Client: Which surface of the target does this minibinder cover?

Consultant: It covers a patch of helices and loops near the C-terminus of a CatB-related O-acetyltransferase. The structures are computed, and every change in binding is a model's estimate of the interface rather than a measurement.

Client: Here is the target sequence: MLYLNQKPEYSKYDIGDYTYSKVGPTIFSWNDETKLKIGKFCSLGEEVVFILGGEHRADWITTYPFNALFSEGAHITGHPSSKGDIVVGNDVWIGYQSCILSGVTIGNGAIIGAKSVVTKDVPPYAIVAGNPAKFVRYRFPQETIDKLENISWWDWDISVIKGAIPFLLSDKIDEFFSSPEKEST

And the 68-residue starting binder: RKTTYLDVDSDEEVELMRRIFARIARRMGKRLRVRRARVDGAEEVHLYFVPEDAGDDDDGEPVLVLRR

Here is the predicted structure of the unmutated complex.
């Protein structure tokens, strides 16, 4: 199996190691100025879409792109627009058919529910879902989130991560962070 | 085999990483060895996975470097 950053069609994006998707996301891009960054160990569901721009101006008299289609408007800039880069952290799960809009940052460990439209930033370890996506809950108490962010296990050497798999694939959070003496009692 | 570098803000974070890596080392059949160093005026804590029978001079390359 090829990870996402090993597939030629994604080589121009900054995608971290071990991020995978069975088919791969669709990325709509209008220029090279707006970037997509995705961290390590992300799971992208099928038919995930990233939209890096192409936003027609709802605050202009028309949303029609006269400047792209009519010579009379060709000198006018600023339409369509973008809210900026999309940045996805590490260990993020983006569910089937979800759509991520320009300017959104998705924090480490976040979960995007299937068929969601993400229009705003998602905090680390938050679960969001819906269209527009709304906050559901955090995966863990804030103290645990802080520890997970501090240890940054996704940046460890892969041999170390493999040694940690029995903890990473469990609900034994207290055991993972506890001392050996504490466990023996 | 790549050394991971991590900036830490406190001794509590150093101790947390030491405990976690010691547990991982034990599951791998290794020992954790810890060395302290000063590099460019900053304190660093170097963590090594070493064989159980390693001598004092058999550190190899660190698996983690903590920078204060």
């Amino acid at each position: 199996m090829l990870y996402l950053n090993q597939k030629p069609e994604y080589s121009k994006y900054d995608i971290g190691d071990y991020t995978y998707s069975k088919v791969g996301p669709t990325i709509f891009s209008w220029n090279d100025e707006t970037k997509l960054k995705i961290g390590k160990f992300c799971s992208l569901g099928e038919e995930v879409v990233f939209i890096l721009g192409g936003e027609h101006r709802a605050d202009w008299i028309t949303t029609y792109p006269f400047n792209a289609l009519f010579s009379e408007g060709a000198h006018i800039t600023g339409h369509p627009s973008s809210k900026g880069d999309i940045v996805v952290g590490n260990d993020v799960w983006i569910g089937y058919q979800s759509c991520i809009l320009s300017g959104v940052t998705i924090g480490n460990g976040a979960i995007i529910g299937a068929k969601s439209v993400v229009t705003k930033d998602v905090p680390p370890y938050a679960i969001v879902a819906g269209n527009p996506a709304k906050f559901v809950r955090y995966r863990f108490p804030q103290e645990t989130i802080d520890k997970l962010e501090n240890i940054s296990w996704w940046d460890w050497d892969i041999s170390v991560i493999k040694g940690a798999i029995p903890f990473l694939l469990s609900d034994k959070i207290d055991e993972f962070f506890s001392s050996p003496e504490k466990e023996s009692t | 085999r790549k050394t991971t570098y991590l900036d830490v803000d406190s001794d509590e974070e150093v101790e947390l990483m030491r405990r976690i890596f010691a547990r991982i080392a034990r599951r791998m059949g290794k020992r954790l060895r810890v060395r302290r160093a000063r590099v460019d005026g900053a304190e660093e804590v170097h963590l090594y996975f070493v064989p159980e029978d390693a001598g004092d001079d058999d550190d190899g390359e660190p698996v983690l470097v903590l920078r204060r």

How do they fit together?

Consultant: The binder's first helix lies across the target's hydrophobic Ile151, Trp156, Val160, Phe176 and Phe177, while its N-terminal segment hydrogen-bonds to target Asp155 and Asp157. Each mutant is built on, and compared with, the best design so far, which we call the template.

Client: What does isoleucine 20 to valine do, in that helix?

Consultant: Predicted affinity increases, and this mutant becomes the template. Valine keeps isoleucine's contacts with target Trp156, Phe176 and Phe177 but gives up Ile151. Nearby, binder Ala22 now reaches target Pro180, so the shorter side chain may let the helix settle differently.

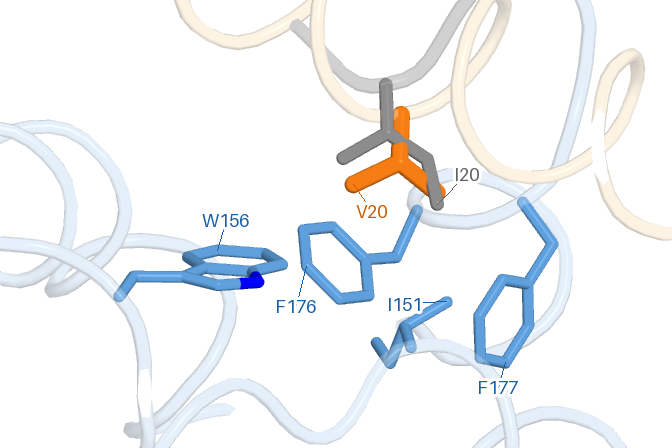
Isoleucine 20 to valine, with the old side chain gray, the new one orange, and target Ile151, Trp156, Phe176 and Phe177 blue. Each close-up shows one of several predicted models, with close polar atoms joined by dashes; the description keeps to bonds found in a majority of the models.

Client: And arginine 23 to lysine, a turn further along?

Consultant: Predicted binding is stronger, so Lys23 joins the template. Like arginine, it rests against target Phe167 and Phe176 and hydrogen-bonds to Ser178 and the Glu175 backbone. The salt bridge to Glu175 disappears, which suggests that the fit of the slimmer side chain matters more than that charge pair.

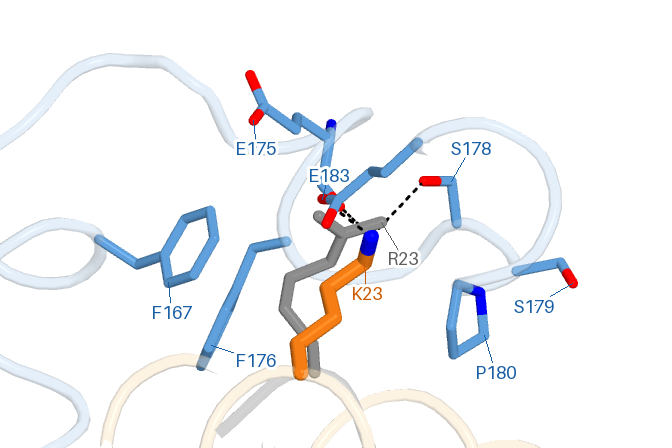
Arginine 23 to lysine, beside target Phe167, Glu175, Phe176 and Ser178.

Client: What about phenylalanine 21 to histidine with phenylalanine 49 to alanine?

Consultant: The pair is predicted to be deleterious. Both phenylalanines, one on the helix and one on the third strand, touch target Val160. Histidine keeps only target Trp156, and alanine has no lasting contact. Uncovering Val160 probably hurts, though the replacements' effects cannot be separated.

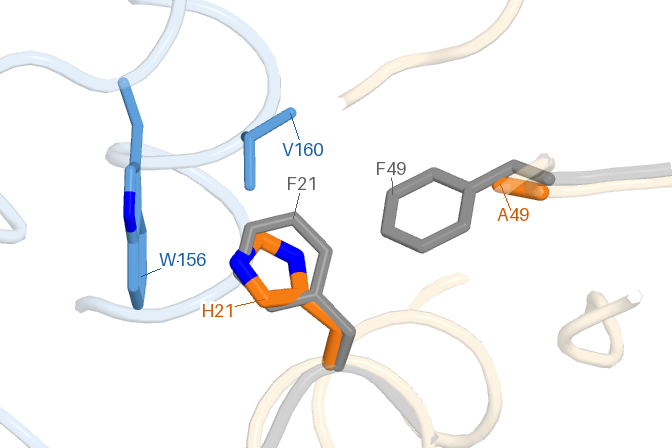
Phenylalanine 21 to histidine and phenylalanine 49 to alanine, with target Trp156 and Val160.

Client: How does phenylalanine 21 to tryptophan fare alongside lysine 23 to glutamine?

Consultant: Predicted affinity decreases sharply. No reliable binding arrangement emerges, so the new contacts are unknown. Tryptophan may be too bulky against target Trp156 and Val160, or glutamine may fail to reproduce lysine's hydrogen bonds.

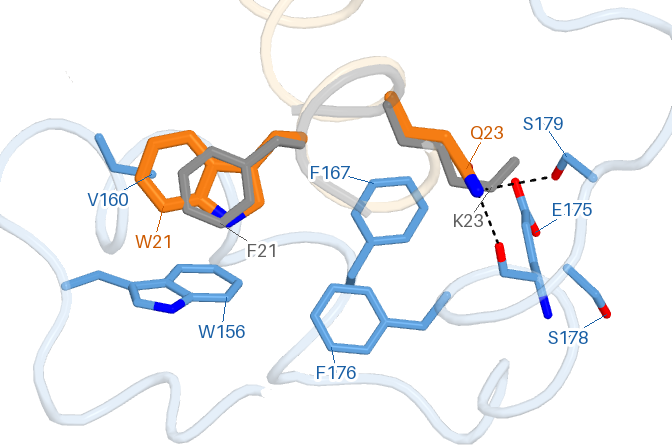
Phenylalanine 21 to tryptophan and lysine 23 to glutamine, with target Trp156, Val160, Glu175 and Ser178.

Client: Suppose we take valine 20 to alanine and arginine 26 to alanine?

Consultant: That mutant is expected to be a weaker binder. Ala20 loses target Trp156, and binder Lys23 lets go of target Glu175. Arg26 only grazes target Pro180 in the template, so too little bulk at position 20 is a plausible, unproven cause.

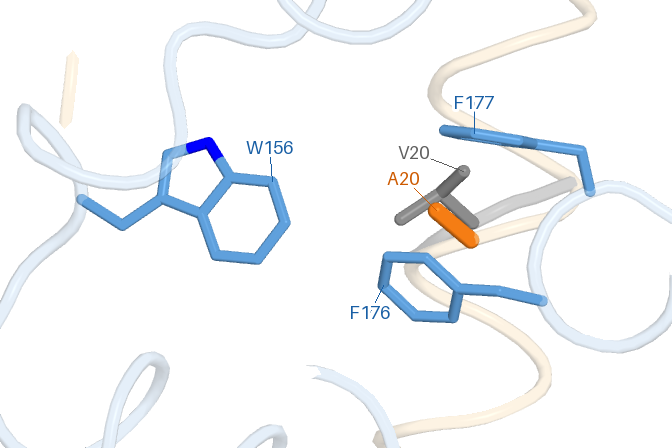
Valine 20 to alanine, against target Trp156, Phe176 and Phe177.

Client: At the N-terminus, what comes of arginine 1 to leucine?

Consultant: It is predicted to be neutral, and the template stays. Either side chain lies against target Asp157, so a positive charge seems unnecessary here despite the acidic neighbour.

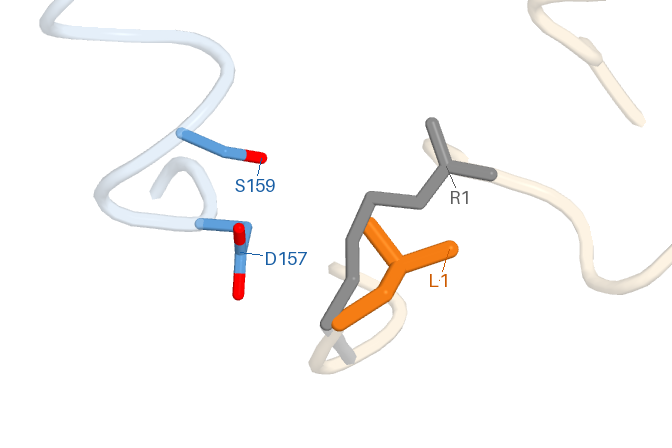
Arginine 1 to leucine, near target Asp157 and Ser159.

Client: Back on the helix, what of glutamate 13 to valine plus methionine 17 to tyrosine?

Consultant: Predicted binding is weaker. Valine touches target Asn150 just as glutamate does. Where methionine meets only target Ile151, tyrosine adds Asn150 and Trp156 and hydrogen-bonds to the backbone of Asn150 and Ile151. Binder Thr4 loses some packing against target Asp155, but the contacts do not readily explain the decline.

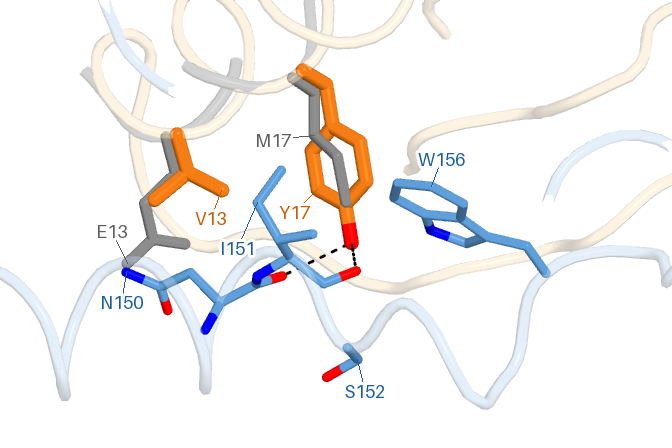
Glutamate 13 to valine and methionine 17 to tyrosine, with target Asn150, Ile151 and Trp156.

Client: And arginine 27 to histidine with arginine 38 to glutamate?

Consultant: Predicted affinity is about the same, so neither is kept. Histidine retains target Pro166 but loses Phe167, while position 38, on the second strand, makes no stable contact in either form.

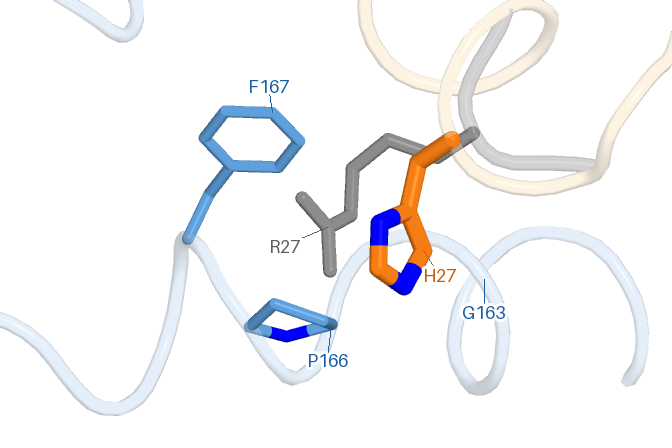
Arginine 27 to histidine, near target Gly163, Pro166 and Phe167.

Client: What happens with lysine 2 to arginine?

Consultant: Predicted binding is essentially unchanged, and lysine stays. This loop residue hydrogen-bonds to target Asp157 through its own backbone, which either amino acid can supply.

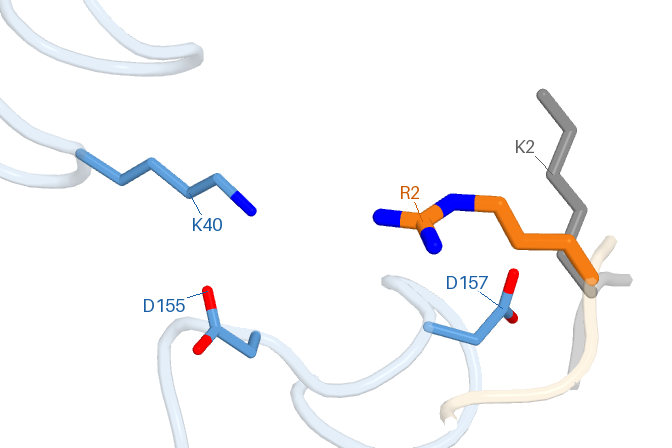
Lysine 2 to arginine, with target Lys40, Asp155 and Asp157.

Client: How about arginine 1 to glycine and isoleucine 24 to tyrosine?

Consultant: This is expected to be a far weaker binder, and it cannot be placed on the target with confidence. In the template, Ile24 nestles against target Trp156, Val160, Gly163 and Ala164, where the helices approach closely. A tyrosine ring may not fit, although removing Arg1's side chain from target Asp157 could contribute.

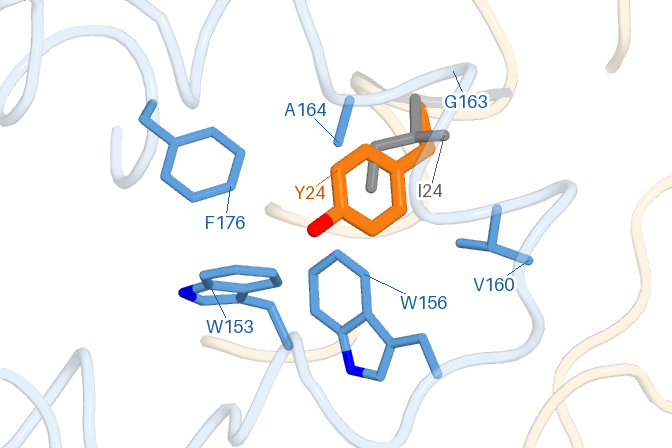
Isoleucine 24 to tyrosine, overlaid on the template's pose, with target Trp156, Val160, Gly163 and Ala164.

Client: What do arginine 19 to asparagine and arginine 27 to serine give?

Consultant: Together they are predicted to be beneficial, and both enter the template. Asn19 preserves the hydrogen bond to the target's Phe177 backbone and now also packs against that residue. Ser27 trades contact with target Pro166 and Phe167 for a hydrogen bond to the Gly163 backbone. Short polar side chains may suit these exposed backbone groups, but neither replacement can be credited alone.

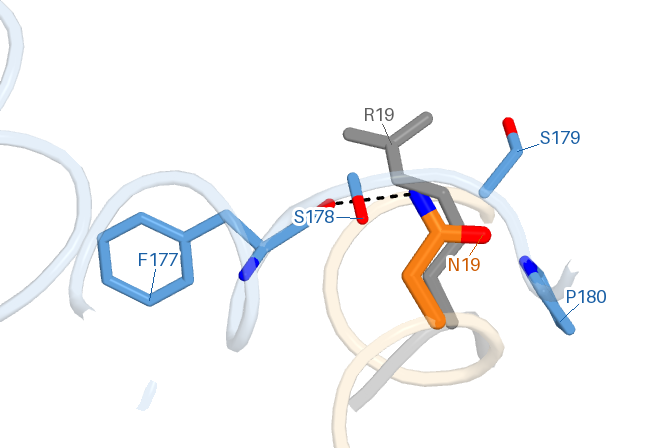
Arginine 19 to asparagine, beside target Phe177, Ser178, Ser179 and Pro180.

Client: And methionine 17 to asparagine with isoleucine 24 to valine?

Consultant: Predicted affinity increases, making this the template. Asn17 exchanges methionine's contacts with target Ile151 and Trp156 for a hydrogen bond to Asn150. Val24 releases target Val160 but keeps Trp156, Gly163 and Ala164. Binder Glu13 and Leu16 also gain interactions with Asn150, and binder Val20 reaches Ile151, perhaps because the smaller pair lets the helix sit closer.

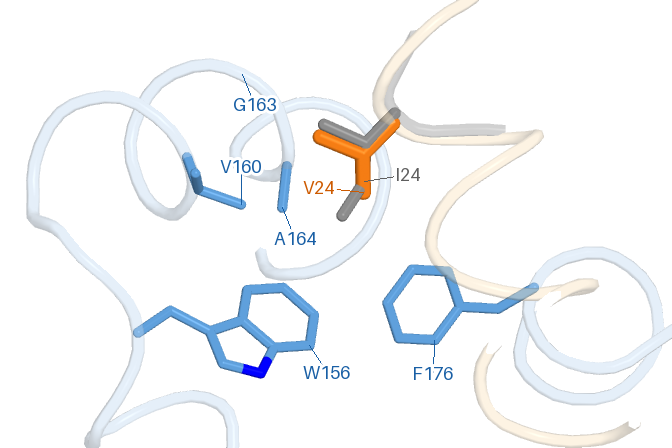
Isoleucine 24 to valine, among target Trp156, Val160, Gly163 and Ala164.

Client: What follows from lysine 23 to tyrosine and valine 24 to methionine?

Consultant: Predicted binding is much weaker. Tyrosine hydrogen-bonds to target Glu175 but loses lysine's bonds to the target backbone and Ser178, along with the Phe176 contact. Methionine loses target Gly163, and binder Asn19 no longer bonds to target Phe177. The larger side chains may be displacing the helix.

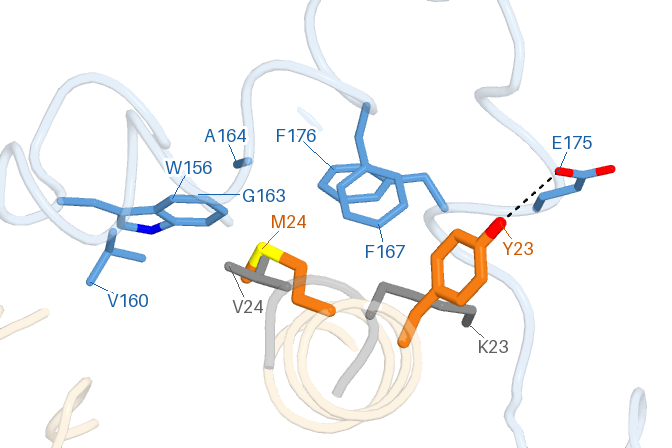
Lysine 23 to tyrosine and valine 24 to methionine, with target Trp156, Gly163, Phe167 and Glu175.

Client: What about alanine 22 to serine with valine 24 to glutamate?

Consultant: The combination is predicted to be strongly deleterious, leaving no trustworthy model of the complex. Glutamate would probably bury a charge beside target Trp156 and Ala164. Serine changes the residue facing target Pro180, and its share is unknown.

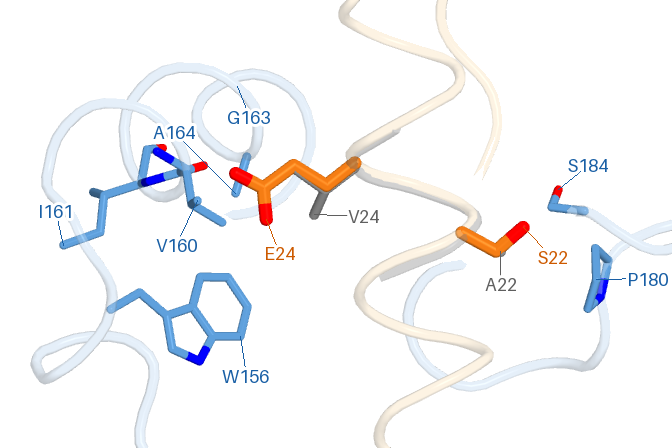
Alanine 22 to serine and valine 24 to glutamate, overlaid on the template's pose, with target Trp156, Ala164 and Pro180.

Client: And serine 27 to glutamine with methionine 28 to leucine?

Consultant: Predicted affinity holds about level, so the template stands. Glutamine swaps serine's hydrogen bond to target Gly163 for contact with Pro166 and Phe167, possibly an even trade. Leucine covers Gly163 as methionine does.

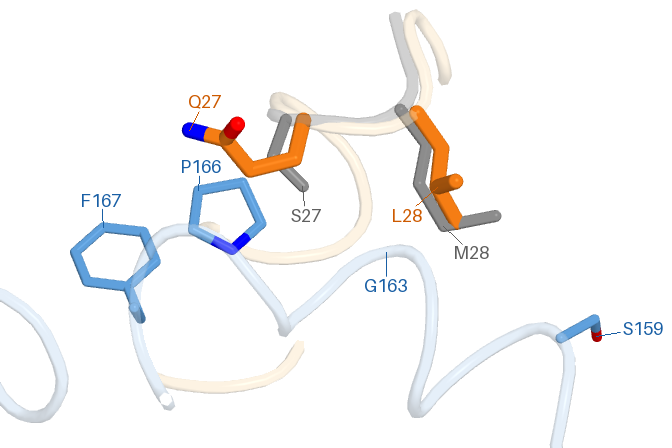
Serine 27 to glutamine and methionine 28 to leucine, near target Gly163, Pro166 and Phe167.

Client: Which design comes out best overall?

Consultant: The one carrying Asn17, Asn19, Val20, Lys23, Val24 and Ser27, with a confidently modelled interface and far stronger predicted binding than the start. Its sequence is: RKTTYLDVDSDEEVELNRNVFAKVARSMGKRLRVRRARVDGAEEVHLYFVPEDAGDDDDGEPVLVLRR

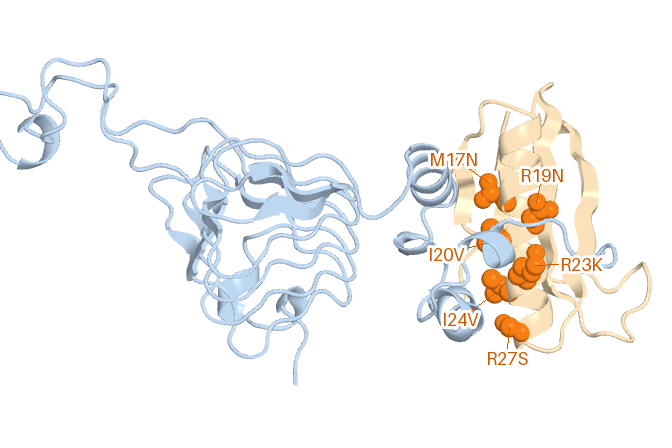
The whole final complex, with the target pale blue, the binder pale orange, and side chains that differ from the start as orange spheres.

Client: So what does this target want from a binder?

Consultant: The predictions favor a helix with compact hydrophobic side chains at its centre: valine at 20 against target Trp156, Phe176 and Phe177, and valine at 24 against Trp156, Gly163 and Ala164. Alongside, binder Phe21 and Phe49 cover target Val160. Around that core they favor hydrogen bonding, from Lys23 to target Glu175 and Ser178, from Asn19 to target Phe177, and from Asn17 to target Asn150. Binder positions 1, 2, 27 and 28 appear more tolerant.

The warnings come from paired replacements, so they are less certain. The predictions disfavor bulk or charge at 24, alanine at 20, histidine or tryptophan at 21, glutamine or tyrosine at 23, and tyrosine at 17, even though it adds contacts.